# Mutating a minibinder against a Nonomuraea family I36 peptidase inhibitor

The target, a family I36 peptidase inhibitor from Nonomuraea: MRLSTILRHAAIVGTAGLTLSIVGAGGASASASADKTLSGSCSSDPKGYSGSARYYYNSAGGDVFTKFTYTIGGRAGSKTDVAIDVYSDKNNAVDKWHGGWGTDSAKVGTKSTTVHIISPAKDKVYVKFWVRWDLPGLDPTCSFQTKRI

The starting minibinder, 85 residues long: QVVVRLRITVEAEVDGKKVRVSRPVEEEKGKPQDGPLWMGQKDDNDIEVATRFDKDNKVESAKVKANGKPVKAKVTSEYLEEKDQ

Modelled complex:
């Protein structure tokens, strides 16, 4: 899906296709909105073991997340985990998951990944970041949640 | 409500090469019917997985795409922990 231009194009065309077949003016409506961002960071021991991320989204019938950029500090063995997940904050219930991205081969440094994760505009939405460094002995972890949107 | 943390592992063959990616997920204990779509990237391969879990949080079925194409893959779950949420 991430590298599938067809799927990303199909999702865009699907919305535009419905607009074009029913309301031609809707298909000509160029709605360009600048991406909004959410971000956060966390750290662990030993010093220098940090994670940070920036999440890009727009409001097109919901909160549509399109890109995650994250930075891992410290030292990362070959089985270092990263998980990034989008949730709705639910009072008195288990938070609702909307989608995510992850890897078990994260590297130190900055990486970006393209996503397509839609969350309801009416919900209190946040993004959770988690990292576990693969080190000899104990594996440090850290996590953060963004503010709600 | 009780949430379980699972490690989901995908082992796929893409163009004659083995590709393995895993990540943790959180699911509601005892009632997963359809798992969410989730994405991973490994060795310049974009891996997309849709899973269905049974009531014991084991993978009942899965669909895997690599670089937008359906592929044969083994998808498994490993229990990590429970937490009250």
């Amino acid at each position: 899906m991430r590298l599938s231009t067809i799927l990303r194009h199909a999702a865009i065309v699907g919305t535009a296709g419905l607009t074009l077949s029913i309301v031609g003016a809707g298909g000509a409506s160029a709605s360009a909105s600048a991406d909004k961002t959410l971000s956060g960071s966390c750290s662990s021991d030993p010093k220098g073991y940090s994670g940070s991320a920036r999440y890009y989204y727009n409001s097109a019938g919901g909160d549509v997340f399109t890109k995650f950029t994250y930075t891992i500090g410290g030292r990362a063995g070959s089985k270092t985990d990263v998980a990034i997940d989008v949730y709705s904050d639910k009072n008195n219930a288990v938070d609702k998951w909307h989608g995510g991205w992850g890897t078990d081969s994260a590297k130190v440094g900055t990486k970006s990944t393209t996503v397509h994760i839609i969350s309801p505009a009416k919900d209190k939405v946040y993004v959770k970041f988690w990292v576990r460094w693969d080190l000899p002995g104990l594996d440090p972890t850290c996590s953060f949640q963004t503010k709600r949107i | 409500q009780v949430v379980v943390r699972l490690r989901i592992t995908v082992e796929a063959e893409v163009d004659g090469k083995k590709v393995r990616v895993s990540r943790p997920v959180e699911e509601e204990k005892g009632k997963p019917q359809d798992g969410p779509l989730w994405m991973g990237q490994k060795d310049d391969n974009d891996i997309e997985v849709a899973t269905r879990f049974d009531k014991d949080n084991k993978v009942e079925s899965a669909k895997v795409k690599a670089n937008g194409k359906p592929v044969k893959a083994k998808v498994t779950s490993e229990y990590l922990e429970e937490k009250d949420q």

The site consists mostly of strands. The target offers backbone for strand pairing at Gly100 and Gly102, aromatic surfaces at Trp97, Trp101 and Trp130, and charges at Asp81, Asp85, Asp104 and Lys128.

All structures and binding effects here are computed, not measured in a laboratory. Each step mutates the running best, initially the starting design.

## 1. Arg23→Met

Binder Arg23, on the second strand, forms a salt bridge with target Asp85, hydrogen-bonds to the backbone of target Trp101 and rests against target Gly102. What happens with methionine here?

Prediction: The variant comes out behind and is set aside. It cannot be placed on the target with confidence. Methionine is long and flexible but uncharged, so the missing salt bridge is a likely cause.

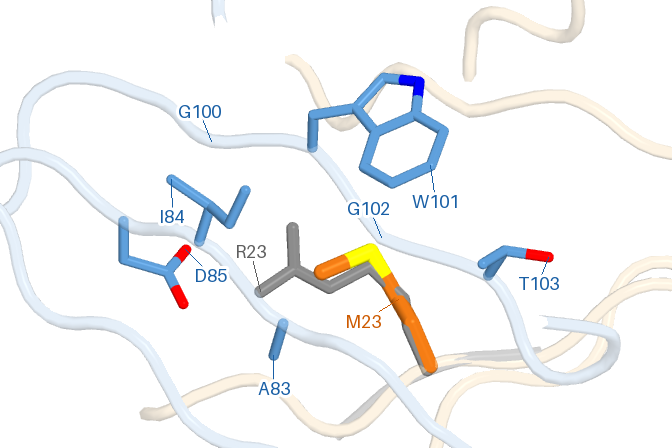
Arg23→Met is overlaid on the earlier pose, with the old side chain gray, the new one orange and target residues, including Asp85, Trp101 and Gly102, blue. The close-ups each come from a single predicted structure, whose polar contacts are dashed; some don't hold up in repeat predictions, and the text doesn't count them.

## 2. Arg23→Ser

How does a small polar serine compare with binder Arg23, which reaches target Asp85 and Trp101?

Prediction: It is far inferior by the score, and arginine stays. No reliable pose emerges. Serine can form hydrogen bonds, but it has no charge and is probably too short to reach the same partners.

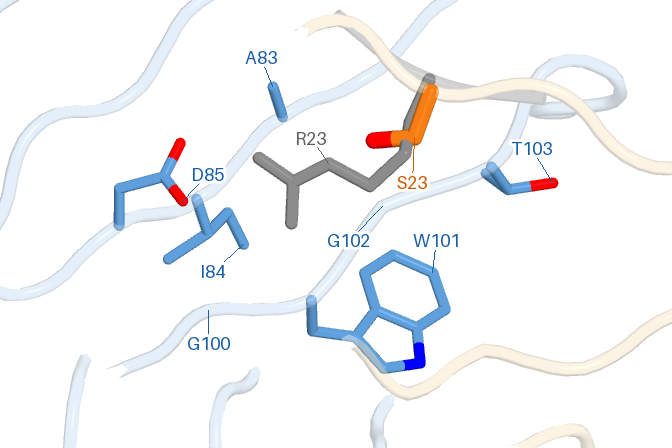
Arg23→Ser is overlaid on the earlier pose near target Asp85, Trp101 and Gly102.

## 3. Glu26→Leu

Further along the second strand, binder Glu26 forms a salt bridge with target Lys128. What does leucine do in its place?

Prediction: The variant is predicted to bind worse and is dropped. In a shifted pose, leucine lies against target Lys128. Nonpolar contact with the lysine apparently does not repay the loss of the charge pair.

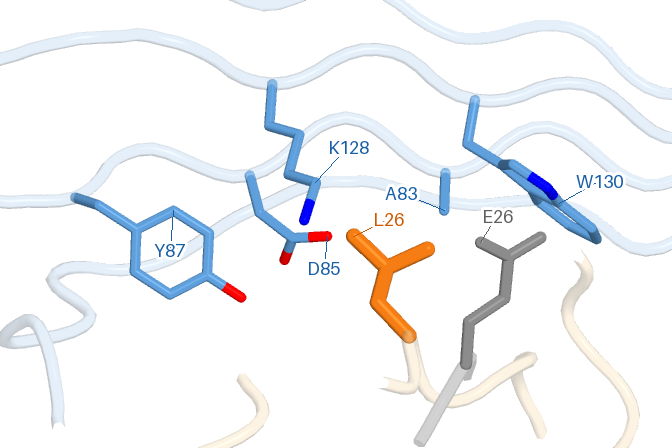
Glu26→Leu appears near target Tyr87, Lys128 and Trp130, with the old binder overlaid on the new pose.

## 4. Trp38→Tyr

Binder Trp38, on the third strand, leans on target Trp97. How does a smaller aromatic ring bearing a hydroxyl fare?

Prediction: It comes out ahead and gives the new running best. The pose shifts, and Tyr38 pairs its backbone with target Gly100 and Gly102, as binder Met39 does in the starting design. It also nestles against target Trp101, Val115, His116 and Ile117 and hydrogen-bonds to the His116 backbone. Elsewhere, binder Pro36 gains a backbone hydrogen bond with target Gly100, and binder Lys83 a salt bridge with target Asp139. Tyrosine seems to suit this patch well enough to favor a different alignment of the strands.

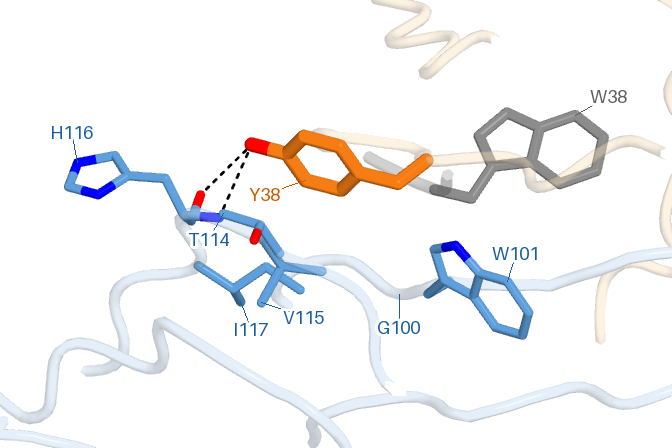
Trp38→Tyr appears beside target Trp101, Val115, His116 and Ile117, with the old binder overlaid on the new pose.

## 5. Arg23→Leu

Binder Arg23 now lies against target Ala83, Trp101 and Gly102 while still pairing with target Asp85. What follows from putting leucine here?

Prediction: The design falls far behind, leaving the running best unchanged. Its placement is uncertain. Leucine could offer nonpolar contact, but the result suggests that arginine's polar interactions matter more.

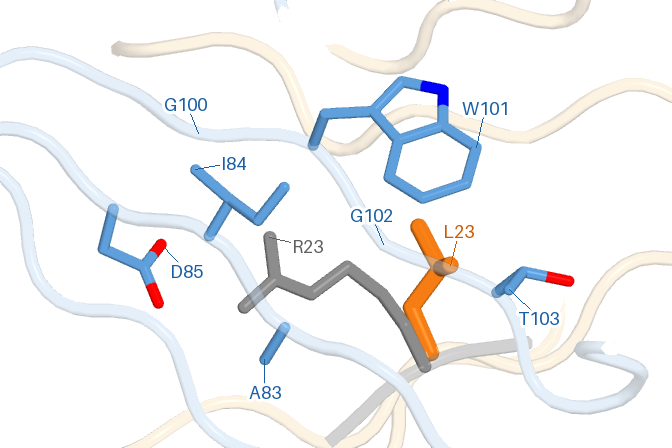
Arg23→Leu is overlaid on the earlier pose near target Ala83, Asp85 and Trp101.

## 6. Pro36→His

Binder Pro36, on the third strand, contacts target His98 and Gly99 and shares a backbone hydrogen bond with target Gly100. How does histidine compare?

Prediction: Histidine is inferior by the score, so proline remains. The binder moves, and His36 only grazes target Trp97, Gly99 and Gly100. Proline's compact, rigid ring may help hold the backbone in position for pairing.

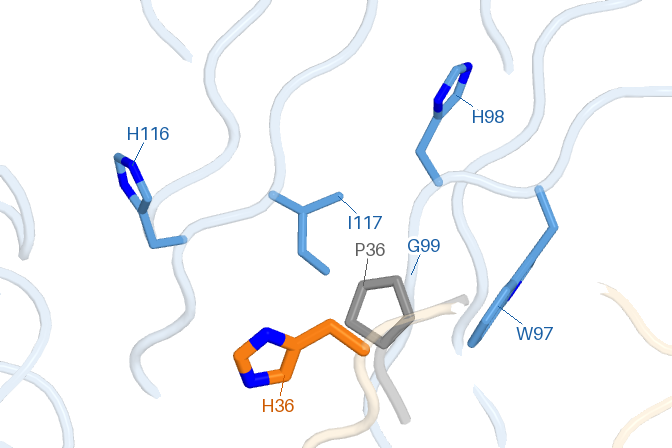
Pro36→His is shown with target Trp97, His98 and Gly99.

## 7. Gln33→Tyr/Lys83→His

Binder Gln33, on the third strand, touches target Trp97 and hydrogen-bonds to the target backbone at Asp95 and Trp97. Binder Lys83, on the sixth, pairs with target Asp139 and hydrogen-bonds to the backbone of target Leu135. What if they become tyrosine and histidine?

Prediction: The double mutant is predicted to bind worse and is not kept. In the altered pose, Tyr33 touches target Trp97 without the hydrogen bonds, and His83 has no lasting partner. The binder's terminal residues, Gln1 and Gln85, gain contacts with target Val94 and Asp95. Lost polar interactions may explain the decline, but neither mutation can be singled out.

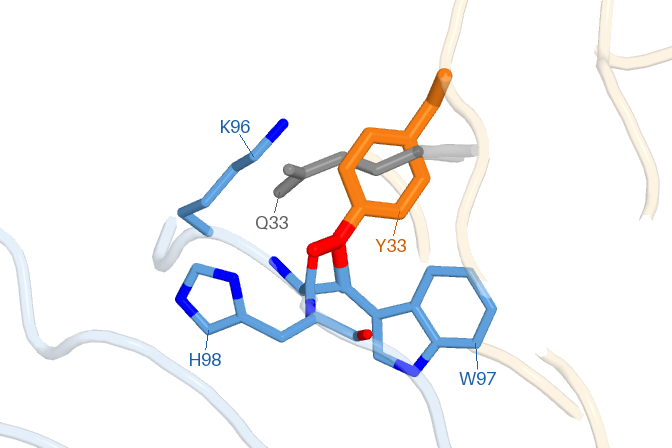
Gln33→Tyr appears near target Lys96, Trp97 and His98, with the old binder overlaid on the new pose.

## 8. Arg7→Lys

Binder Arg7, on the first strand, forms a salt bridge with target Asp81 and sits near the like charge of target Arg132. What is the effect of lysine, another positive residue?

Prediction: The variant is far inferior by the score and is discarded. Lys7 makes no persistent contact and the pose shifts, costing a hydrogen bond from binder Ser22 to target Asp104 and some packing elsewhere. Charge alone appears insufficient: arginine's longer reach and forked guanidinium group may be needed to engage target Asp81.

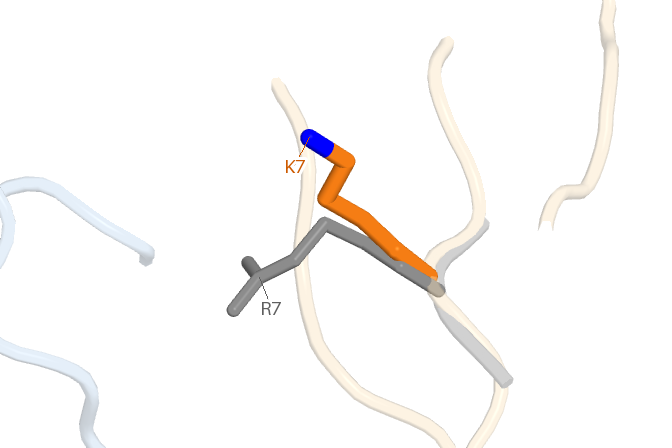
Arg7→Lys is shown with the old binder overlaid on the new pose and no target residue near enough to draw.

## 9. Tyr38→Gln

Binder Tyr38 pairs with the target backbone and sits against target Trp101, Val115, His116 and Ile117. How does glutamine fare there?

Prediction: Glutamine comes out behind, and tyrosine is retained. The binder shifts so that Gln38 meets target Trp97, while binder Ser22 and Pro36 lose their backbone pairing. Tryptophan here also contacts target Trp97, which suggests that the other arrangement depends on tyrosine's particular shape and hydroxyl.

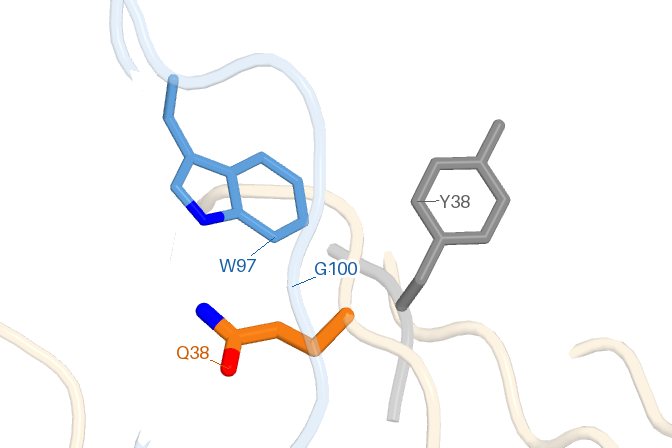
Tyr38→Gln appears with target Trp97 and Gly100, with the old binder overlaid on the new pose.

## 10. Ser22→Tyr

Binder Ser22, on the second strand, hydrogen-bonds to target Asp104 through both backbone and side chain. What happens when it becomes tyrosine?

Prediction: The design is predicted to bind far worse, so serine stays. There is no dependable pose to inspect, but a bulky ring may not fit where the two backbones come so close.

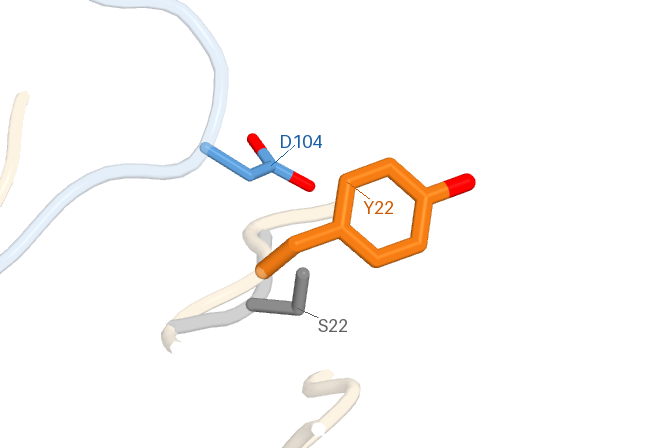
Ser22→Tyr is overlaid on the earlier pose beside target Asp104.

## 11. Arg23→Tyr

Binder Arg23 combines packing against target Ala83, Trp101 and Gly102 with a salt bridge to target Asp85. How does tyrosine, with a ring and a hydrogen-bond donor, compare?

Prediction: It comes out far behind and is rejected. The binding arrangement is unresolved. A neutral hydroxyl is probably a poor substitute for a positive charge next to the aspartate.

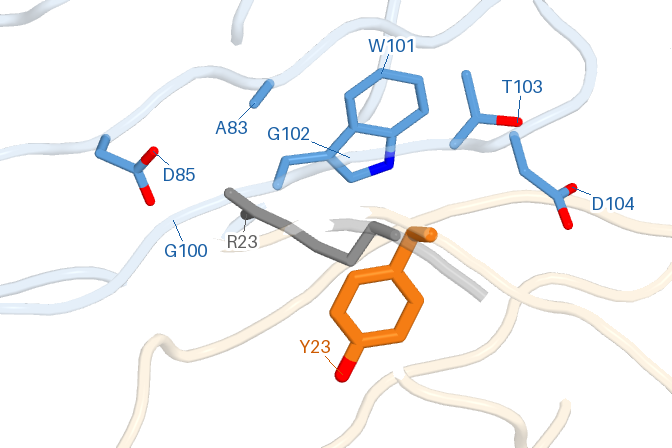
Arg23→Tyr is overlaid on the earlier pose near target Ala83, Asp85 and Trp101.

## 12. Arg23→Val

Valine is common in strands. What does it do in place of binder Arg23, the partner of target Asp85 and Trp101?

Prediction: This variant is far inferior by the score, and the running best stands. No trustworthy pose results. Any benefit to the strand is presumably outweighed by the loss of reach and charge.

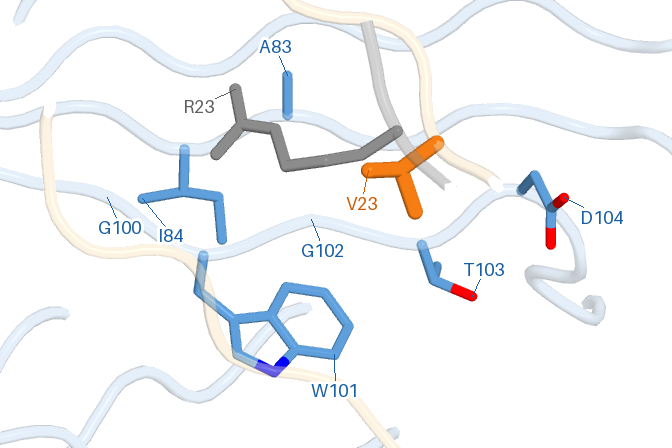
Arg23→Val is overlaid on the earlier pose near target Ala83, Trp101 and Gly102.

## 13. Arg7→Leu/Asp34→Ile

Binder Arg7 pairs with target Asp81, while binder Asp34, on the third strand, only brushes target Lys96 and Trp97. What if both become nonpolar?

Prediction: The pair is predicted to bind far worse, and neither is carried forward. The complex cannot be modelled with confidence. Losing the salt bridge would fit step 8, although a cost from Asp34→Ile cannot be excluded.

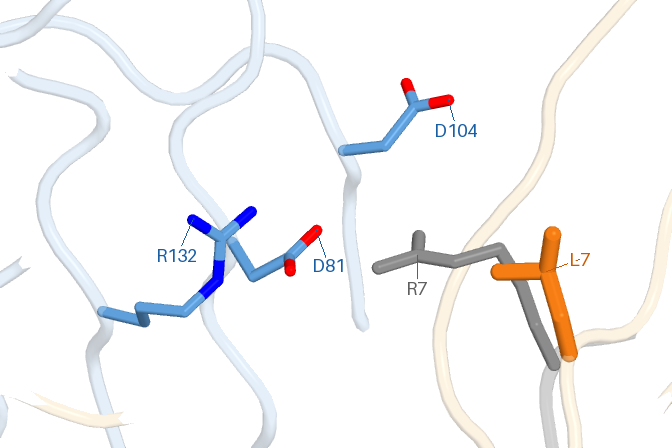
Arg7→Leu is overlaid on the earlier pose near target Asp81, Asp104 and Arg132.

## 14. Ser22→Ala

Binder Ser22 engages target Asp104 with its backbone and hydroxyl. What follows when alanine removes the hydroxyl?

Prediction: The two designs are about level by the score, and the running best keeps serine. Ala22 preserves the backbone pairing and rests against target Asp104. As the pose adjusts, binder Arg7 gains a salt bridge with that aspartate, and binder Arg23 trades contact with target Ala83 for target Thr103. Together with step 10, this suggests that small size matters more than the hydroxyl.

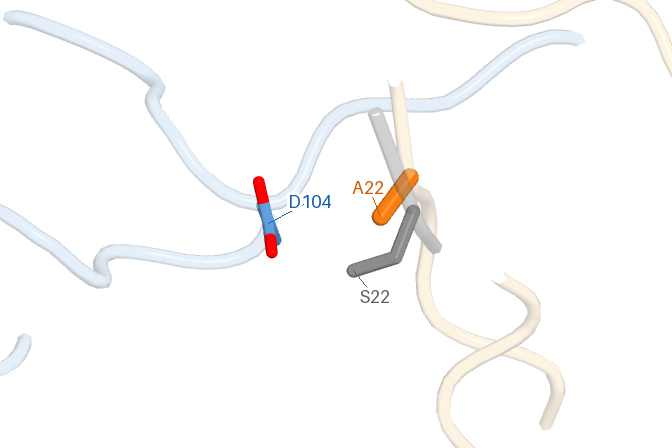
Ser22→Ala is shown beside target Asp104.

## 15. Gln41→Asp

Binder Gln41, on the third strand, makes only glancing contact with target Thr103 and Ser105. How does a shorter, negative aspartate fare?

Prediction: It is far superior by the score and becomes part of the running best. Asp41 itself hardly meets target Ser105, so its own contacts do not explain the gain. The pose shifts: binder Asp44 forms a salt bridge with target Lys111, binder Tyr38 adds packing against target Gly100, and binder Lys83 loses packing against target Asp139. The benefit may therefore be indirect.

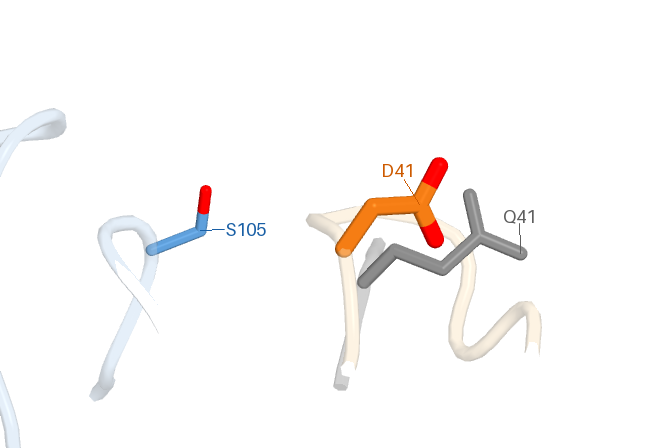
Gln41→Asp is shown beside target Ser105.

## 16. Arg23→Phe

Binder Arg23 still pairs with target Asp85 and contacts target Trp101 and Gly102. What does phenylalanine do in this setting?

Prediction: The variant comes out behind and is not adopted. Phe23 settles against target Val82, Ala83, Gly102 and Thr103 in a changed pose. Contacts appear at target Val94 and Lys96, but binder Arg5 leaves target Trp130, and the salt bridges to target Asp81 and Asp85 both disappear. The added packing apparently cannot make up for them.

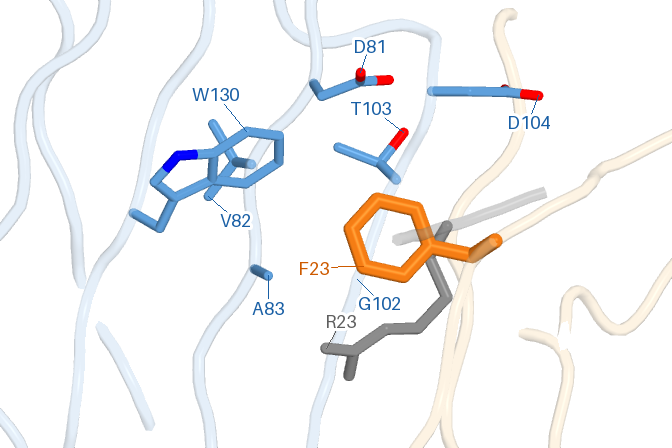
Arg23→Phe is shown with target Val82, Ala83, Gly102 and Thr103.

## 17. Glu27→Ile/Thr51→Ile

Binder Glu27 and Thr51, on the second and fourth strands, have no stable contact with the target. What happens when both become isoleucine?

Prediction: The design is predicted to bind better and takes over as the running best. Both isoleucines press against target Trp97. The pose shifts, bringing binder Gln1 to target Asn92 and Ala93 and moving binder Arg5 away from the like charge of target Lys128, while binder Pro24 and Glu26 lose some packing. Covering the tryptophan with nonpolar side chains is a plausible reason, though the share of each mutation is unknown.

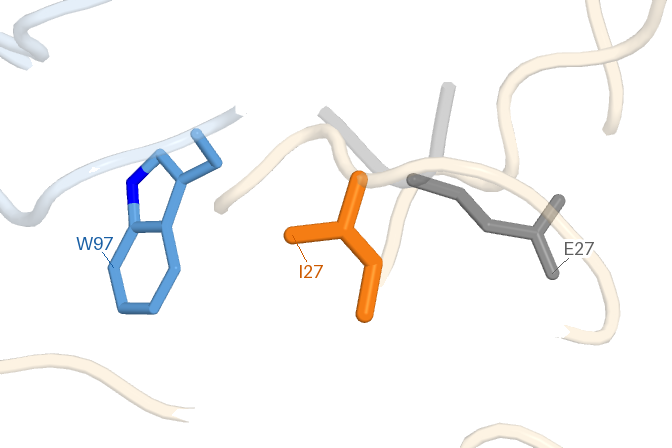
Glu27→Ile appears beside target Trp97, with the old binder overlaid on the new pose.

## 18. Arg7→Lys/Gly35→Leu

Binder Arg7 pairs with target Asp81, and binder Gly35, on the third strand, skims target Trp97 and His98. How do lysine and leucine fare together?

Prediction: The combination is inferior by the score and is set aside. Leu35 contacts target Trp97, but Lys7 finds no steady partner. Contacts are gained at target Val94 and Lys96 and lost at target Asn92, Ala93 and Trp130. The missing salt bridge is a likely cost, as in step 8, while leucine's separate effect is untested.

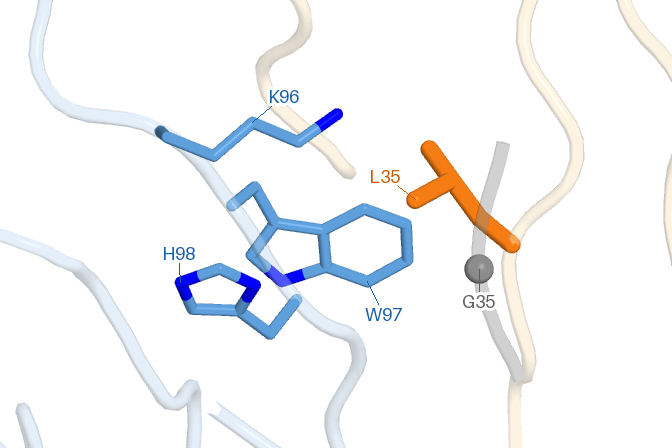
Gly35→Leu is shown with target Lys96, Trp97 and His98.

## The overall best design

The design from step 17 carries Glu27→Ile/Trp38→Tyr/Gln41→Asp/Thr51→Ile. It comes out far ahead of the start in the prediction, with a confidently modelled interface.

Its sequence: QVVVRLRITVEAEVDGKKVRVSRPVEIEKGKPQDGPLYMGDKDDNDIEVAIRFDKDNKVESAKVKANGKPVKAKVTSEYLEEKDQ

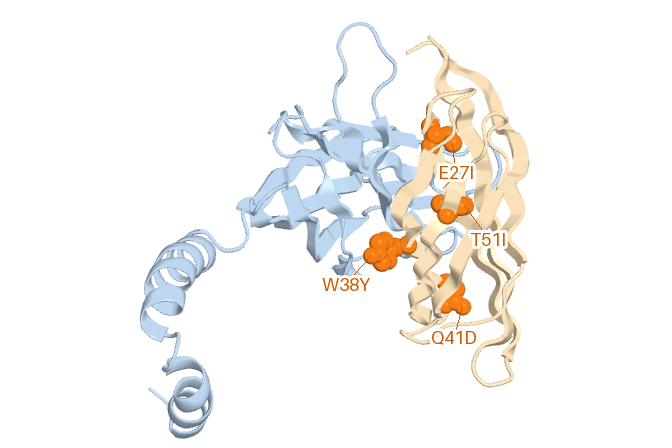
The whole final complex shows the target in pale blue and the binder in pale orange, with side chains that differ from the start as orange spheres.

## What this target wants from a binder

The predictions favor backbone pairing supported by well-placed charges. Binder positions 22, 36, 38 and 40 pair with the target backbone at Gly100, Gly102 and Asp104. Among the residues tried, the preferences are serine or alanine at 22, proline at 36, and tyrosine at 38, where the ring meets target Trp101, Val115 and Ile117.

They also favor arginines at binder positions 7 and 23, facing target Asp81 and Asp85, and glutamate at 26, facing target Lys128. Aspartate at binder position 41 brings a large predicted gain, perhaps indirectly, and isoleucines at 27 and 51 are favored as a pair against target Trp97.

The predictions argue against replacing either arginine, even with lysine at 7, and against a bulky ring at 22. Nonpolar side chains look most useful where they add contact without giving up a salt bridge.